# Side-chain swaps in a minibinder against a MarR-type protein

The target was an HTH marR-type domain-containing protein from Leptospirillum ferrodiazotrophum.

Target sequence: MNSETRQQQRADNLRQHLLRTSRIINTAIVNGLHQDGFTQLKSTHTVLLSHLDLEGSSLTQIAQRAGITKQAMGRLADELAQLKYIKRTRSQTDKREFIITFTKSGLKLMNQSFQIMEVIEKRCADILGDNNFNRLLNSLQSIENKFSDNPEQ

Starting binder: MNLEEAIESLERAVRRLERRVRERRRRGGGGSRRDRRRDEEAEELIRAGRALVKAARAVAERGDWRTKRRLFFAIFQFLLRMKEYEED

Computed backbone of the complex, before any changes:
Amino acid sequence: MNSETRQQQRADNLRQHLLRTSRIINTAIVNGLHQDGFTQLKSTHTVLLSHLDLEGSSLTQIAQRAGITKQAMGRLADELAQLKYIKRTRSQTDKREFIITFTKSGLKLMNQSFQIMEVIEKRCADILGDNNFNRLLNSLQSIENKFSDNPEQ
Amino acid sequence: MNLEEAIESLERAVRRLERRVRERRRRGGGGSRRDRRRDEEAEELIRAGRALVKAARAVAERGDWRTKRRLFFAIFQFLLRMKEYEED
Repeated sequence: MNSETRQQQRADNLRQHLLRTSRIINTAIVNGLHQDGFTQLKSTHTVLLSHLDLEGSSLTQIAQRAGITKQAMGRLADELAQLKYIKRTRSQTDKREFIITFTKSGLKLMNQSFQIMEVIEKRCADILGDNNFNRLLNSLQSIENKFSDNPEQ
Repeated sequence: MNLEEAIESLERAVRRLERRVRERRRRGGGGSRRDRRRDEEAEELIRAGRALVKAARAVAERGDWRTKRRLFFAIFQFLLRMKEYEED
């Protein structure tokens, strides 16, 4: 079996399809945000933004949700704060902890990203048919809920 | 953020605003025209927020994807409006 055939086999499994599709969609969102004037945003910044609650979250919570180290998340937080999309303040209840919140510019960014995502989902529904797209979302949710550490439901 | 998380955020924001209005009234404040206008605005936000939570919960598990996205956007816009009220 040559290397080209082995590469094709890796490309066809569930994990690889999910990774490629996720990358394609994330690139489309970031490109759309660039066209809307958020030109310094990078794909890596979405790792923080997609896990930050509207009312704010601790840096530790965001890192845990994203599955990366607090140090790596801290670097993303520094970049996003420099771009003025978030604020970082010290927790009043645990002074070793930082609380991350959206700025007005950050909320505008998130609002626009949700609108872009709706356009992307409409395109996916056009490709698959509305019923099949809805079934896709439900199937992914079922895998998320049942395959994780919470079996038998 | 998904629709269920957005519903919970809205519910917390409504409860927070309710507590602020109750505390302001207990202190005996609110005699000025500005204070009465702000209290009326807060009560409208509380009523509208409660109604939106109720409507969105009816759809959350059984609605199609288009309806869920419309409700998510409505909740997000409402939360932004509440945040502006609190910052005034």

All structures and outcomes here were computed, with each effect judged by comparing predicted interfaces, and none was measured.

## Step 1: F73L

Binder Phe73, in helix 3, rested against target Phe114 and Glu118. Predicted engagement of the target intensified with F73L, and this variant became the template.

Leu73 settled against target Gln115, although binder Trp65 lost some contacts. A smaller, nonpolar side chain may have fitted this surface more easily.

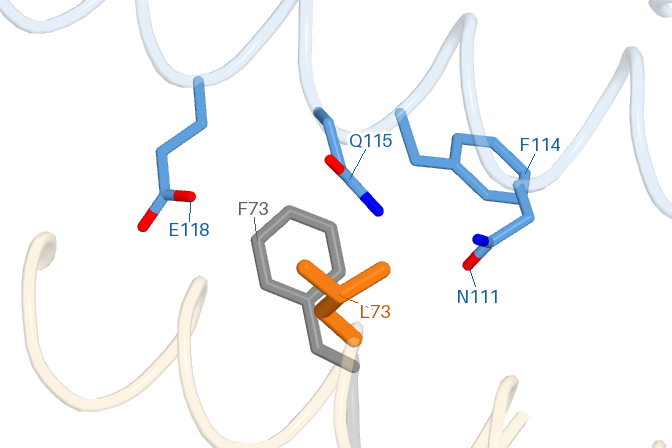
F73L near target Phe114, Gln115 and Glu118, with the old side chain gray, the new one orange and target residues blue. Dashes in these pictures mark polar contacts in a single prediction; the text goes by what most predictions agree on, which may be fewer bonds.

## Step 2: W65R+R66S

In helix 3, binder Trp65 covered target Glu121, Lys122, Ala125 and Phe133, while Arg66 formed a salt bridge with target Asp130. Under these swaps, the modelled interaction was strongly disfavoured.

The binder shifted position. Arg65 touched target Leu137 and hydrogen-bonded to Asn138 and Gln141, while Ser66 found no stable partner. Losing the broad indole ring probably hurt, though the swaps were not separated here.

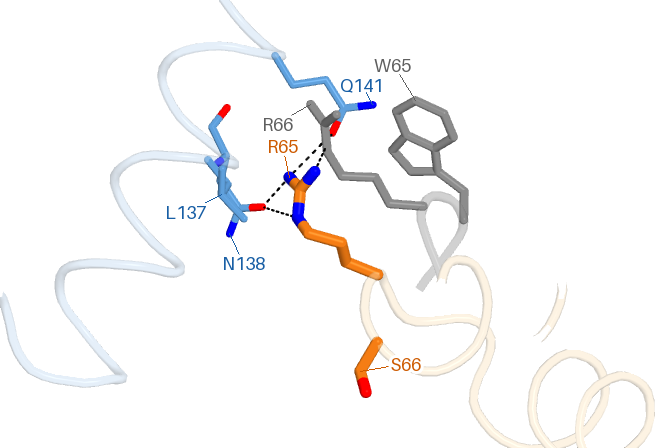
W65R+R66S near target Leu137, Asn138 and Gln141, with the old binder overlaid on the new pose.

## Step 3: R69Q+E84P

Binder Arg69 lay against target Glu121 and paired with its charge, while Glu84, later in helix 3, grazed target Lys104. Introducing R69Q+E84P lowered predicted binding.

Gln69 hydrogen-bonded to Glu121 and leaned on target Glu118; Pro84 made no lasting contact. Either the lost salt bridge or a helix strained by proline could have been responsible.

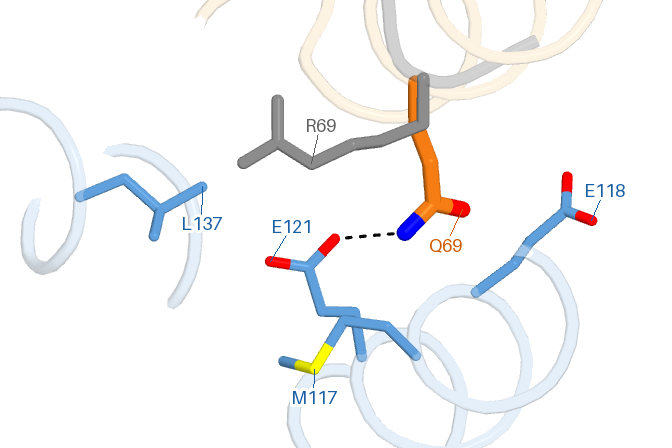
R69Q beside target Glu118 and Glu121.

## Step 4: L73Y

The template's Leu73 sat against target Gln115. Modelled engagement waned with L73Y.

Tyr73 contacted target Phe114 and Glu118, much as the original phenylalanine had, and added a hydrogen bond to the Phe114 backbone. Both aromatics trailed leucine, suggesting that a ring was an awkward fit here.

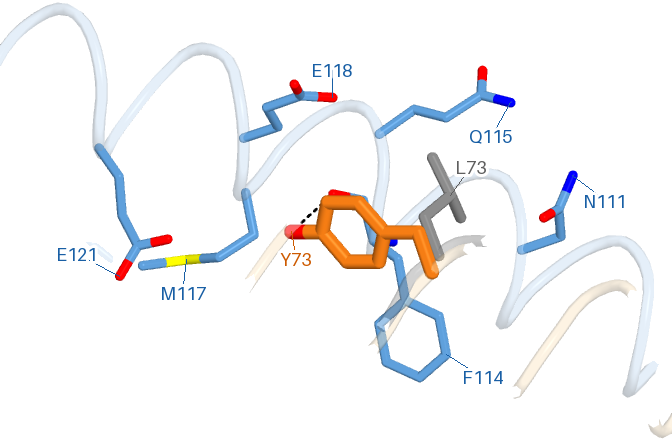
L73Y among target Phe114, Gln115 and Glu118.

## Step 5: R66H+R70L

Binder Arg66 and Arg70 formed salt bridges with target Asp130 and Glu118, respectively. Under this pair of swaps, the predicted interaction was essentially unaffected, and the template stayed.

His66 hydrogen-bonded to Glu118 and touched target Lys122, while Leu70 rested on Glu118. Either the salt bridges contributed little, as exposed ones often do, or the new contacts compensated.

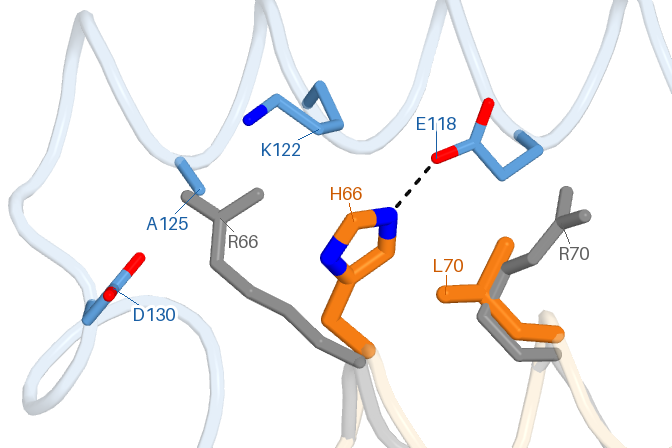
R66H+R70L near target Glu118, Lys122 and Asp130.

## Step 6: W65Y+R66Y

These swaps replaced binder Trp65, which spanned target Glu121, Lys122, Ala125 and Phe133, and Arg66, the partner of target Asp130. Introducing them reduced expected binding.

Tyr65 hydrogen-bonded to Glu121 and touched target Phe133 and Leu137, but left Lys122 and Ala125. Tyr66 held Asp130 through a hydrogen bond. The smaller ring at 65 may have covered the patch less well, although Tyr66 could have shared the blame.

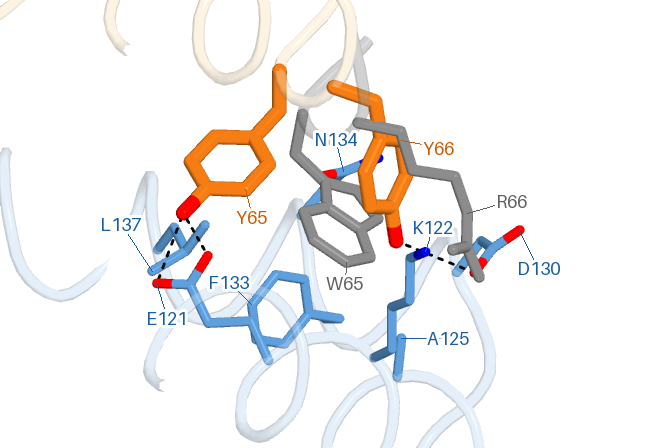
W65Y+R66Y by target Glu121, Asp130, Phe133 and Leu137.

## Step 7: L73Y+E84P

Binder Leu73 contacted target Gln115, and Glu84 only brushed target Lys104. Computed engagement by the double variant declined.

This time Tyr73 hydrogen-bonded to target Asn111 and Gln115, and Pro84 again had no steady partner. Tyrosine alone had already been unfavourable, so the proline's own effect remained unclear.

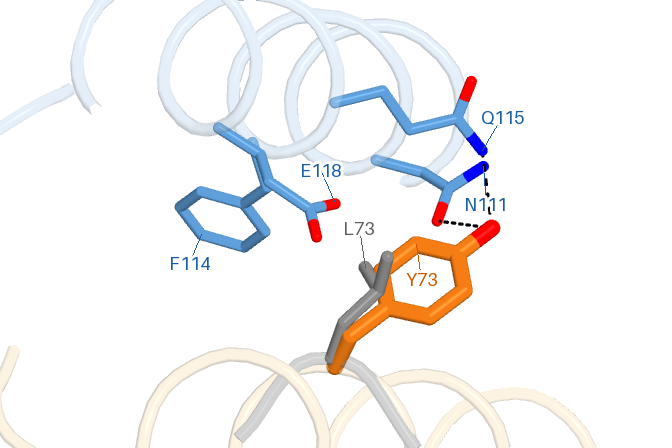
L73Y beside target Asn111 and Gln115.

## Step 8: R69Y+R70K

Binder Arg69 paired with target Glu121, and Arg70 with target Glu118. Under R69Y+R70K, the modelled interaction was about as favourable as before, so the template was retained.

Tyr69 lay across target Phe114, Glu118 and Glu121 and hydrogen-bonded to the Phe114 backbone. Lys70 scarcely reached Glu118. The ring's wider coverage plausibly offset the lost charge pairs.

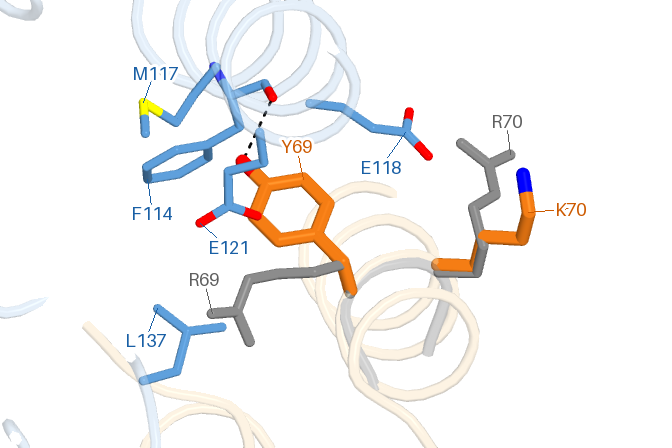
R69Y+R70K near target Phe114, Glu118 and Glu121.

## Step 9: F72R

Binder Phe72, in helix 3, packed against target Phe114. Introducing F72R sharply lowered predicted binding.

Arg72 still touched Phe114, but binder Phe76 and Gln77 lost target Asn111, and binder Arg12 lost its salt bridge to target Glu55. A flexible, charged chain was probably a poor substitute for ring-against-ring packing that steadied the surrounding interface.

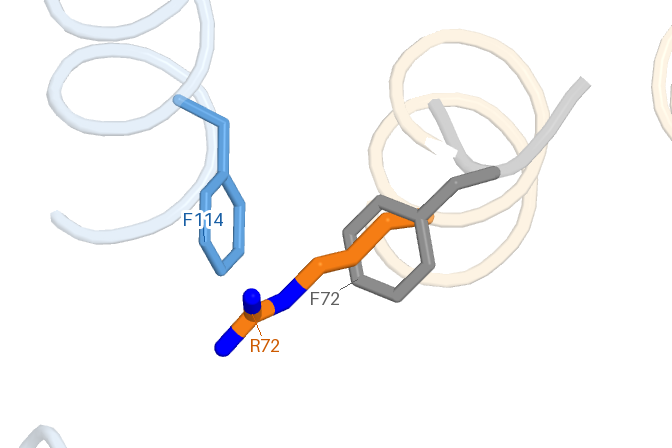
F72R against target Phe114.

## Step 10: W65R+R69N

Binder Trp65 occupied the patch around target Ala125 and Phe133, and both it and Arg69 contacted target Glu121. Predicted engagement fell steeply with these swaps.

Arg65 took over the salt bridge to Glu121 and touched target Leu137, while the short Asn69 hardly reached Glu121. Binder Arg66 also lost target Asp130. Restoring a charge pair apparently could not make up for removing both large side chains.

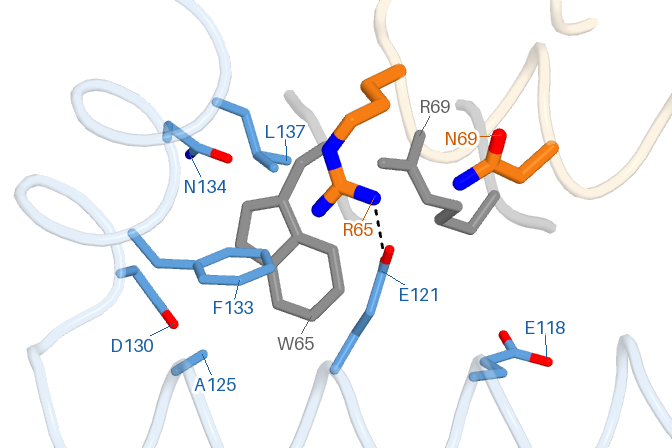
W65R+R69N near target Glu121, Phe133 and Leu137.

## Step 11: S9R+L73Q

Binder Ser9, in helix 1, skimmed target Glu55, and Leu73 met target Gln115. Under S9R+L73Q, the computed interaction was disfavoured.

Arg9 formed salt bridges with Asp53 and Glu55 in a target loop. Gln73 hydrogen-bonded to target Glu118 and the Phe114 backbone. These bonds may not have repaid the cost of stripping water from polar groups, but neither swap was tested alone.

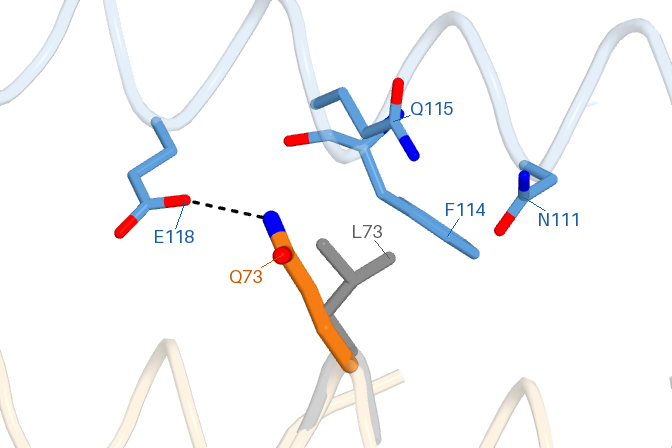
L73Q near target Phe114 and Glu118.

## Step 12: S9N+F76V

Binder Ser9 lay just within reach of target Glu55, while Phe76, in helix 3, contacted target Leu54, Met110, Asn111 and Phe114. Introducing S9N+F76V raised predicted binding, and this variant became the template.

Asn9 hydrogen-bonded to the backbone of Leu54 and Glu55, and Val76 kept the old contacts except Met110. Binder Met1 and Ala13 joined in along the target loop, although Arg12 lost its salt bridge. The smaller valine may have let helix 1 approach while asparagine secured it, but the credit belonged to the pair.

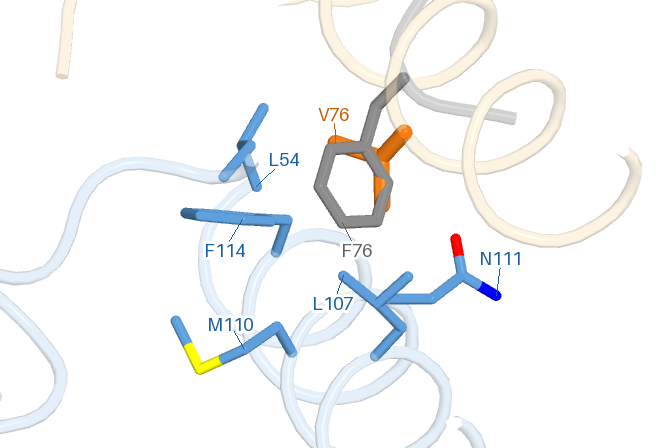
F76V among target Leu54, Met110, Asn111 and Phe114.

## Step 13: A6V+L73R

Binder Ala6, in helix 1, lightly touched target Leu54, and Leu73 now rested on target Phe114 and Gln115. Modelled engagement weakened with A6V+L73R.

Val6 packed against Leu54, and Arg73 kept Gln115 while pairing with target Glu118. However, binder Val76 lost Leu54, Gln77 lost its hydrogen bond to target Asn111, and Trp65 lost target Leu137. Either swap might have disturbed the fit.

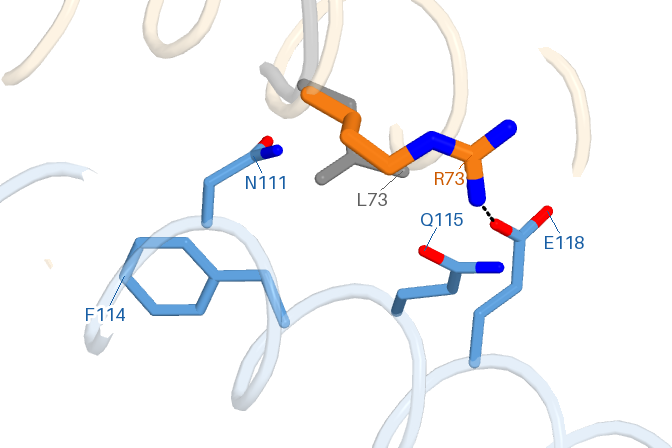
L73R near target Gln115 and Glu118.

## Step 14: A6V

Here only binder Ala6, at the edge of target Leu54, was replaced. Under A6V, the predicted interaction was disfavoured.

Val6 again met Leu54, and the same contacts vanished as in step 13, so those losses did not require Arg73. The added bulk probably pushed Leu54 and binder Val76 apart.

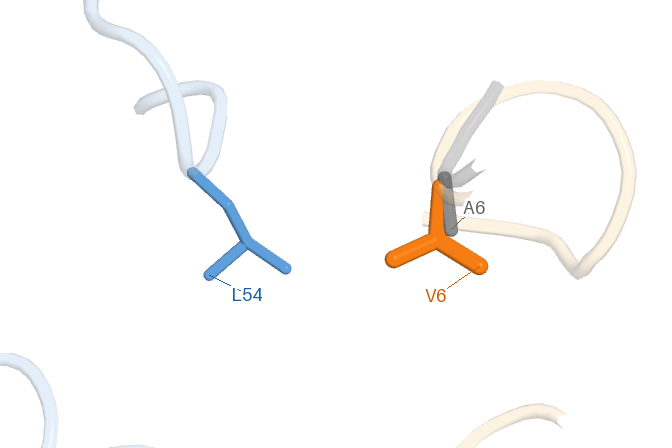
A6V beside target Leu54.

## Step 15: W65R

In this template, binder Trp65 contacted target Glu121, Lys122, Ala125, Asp130, Phe133, Asn134 and Leu137, and hydrogen-bonded to Asp130. Introducing W65R alone lowered expected binding.

Arg65 retained only Leu137 and gained a hydrogen bond to target Asn138. Binder Arg66 lost its salt bridge, and Asn9 its bond to the target's Leu54 backbone. This isolated the tryptophan's contribution, likely a broad, rigid surface that neither arginine nor tyrosine could reproduce.

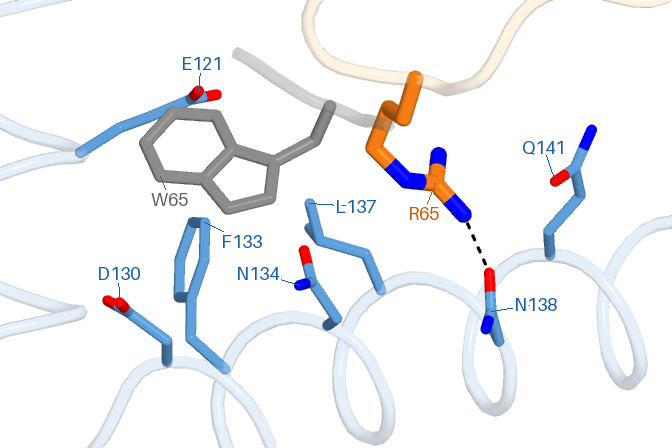
W65R near target Phe133, Leu137 and Asn138.

## Step 16: L80I

Binder Leu80, in helix 3, lay against target Lys104 and Lys108. Predicted engagement persisted roughly unchanged with L80I, and the swap was not kept.

Ile80 retained Lys108 and traded Lys104 for target Leu107. Similar size and hydrophobicity probably made the isomers interchangeable here.

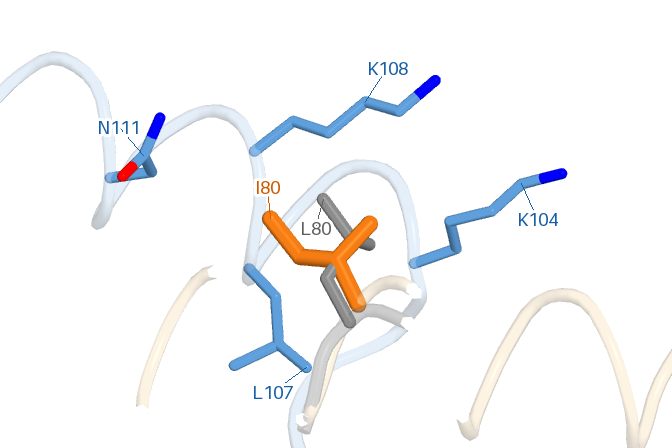
L80I among target Lys104, Leu107 and Lys108.

## The final design

The best design came from step 12 and carried S9N+F73L+F76V. Its interface was confidently modelled, and its predicted binding was far better than the starting binder's.

Final binder: MNLEEAIENLERAVRRLERRVRERRRRGGGGSRRDRRRDEEAEELIRAGRALVKAARAVAERGDWRTKRRLFLAIVQFLLRMKEYEED

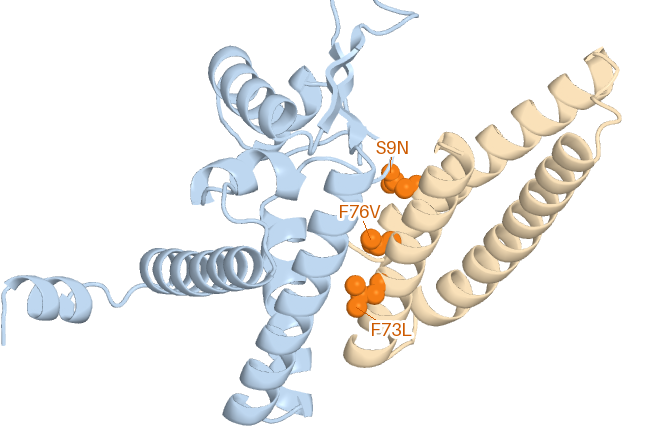
The final complex, with the target pale blue, the binder pale orange and side chains that differ from the start as orange spheres.

## What this target wants

The predictions favoured aromatic anchors on binder helix 3: Trp65 across the target patch from Glu121 to Leu137, and Phe72 against target Phe114. Arginine was costly at either position.

Nearby, they favoured modest aliphatic side chains. Leucine at binder position 73 beat phenylalanine and tyrosine, and variants with glutamine or arginine there also fell behind. Val76 did well together with Asn9, which bonded to the backbone of target Leu54 and Glu55. Binder position 6 was better left as alanine than enlarged to valine, while position 80 accepted leucine or isoleucine.

The salt bridges from binder positions 66, 69 and 70 looked replaceable when other contacts took over, though both variants with a shorter amide at 69 lost ground. Proline at 84 appeared only in poorer combinations and was never tested alone. Overall, the models favoured a well-fitting nonpolar core, and adding hydrogen bonds or charge pairs at its expense did not pay.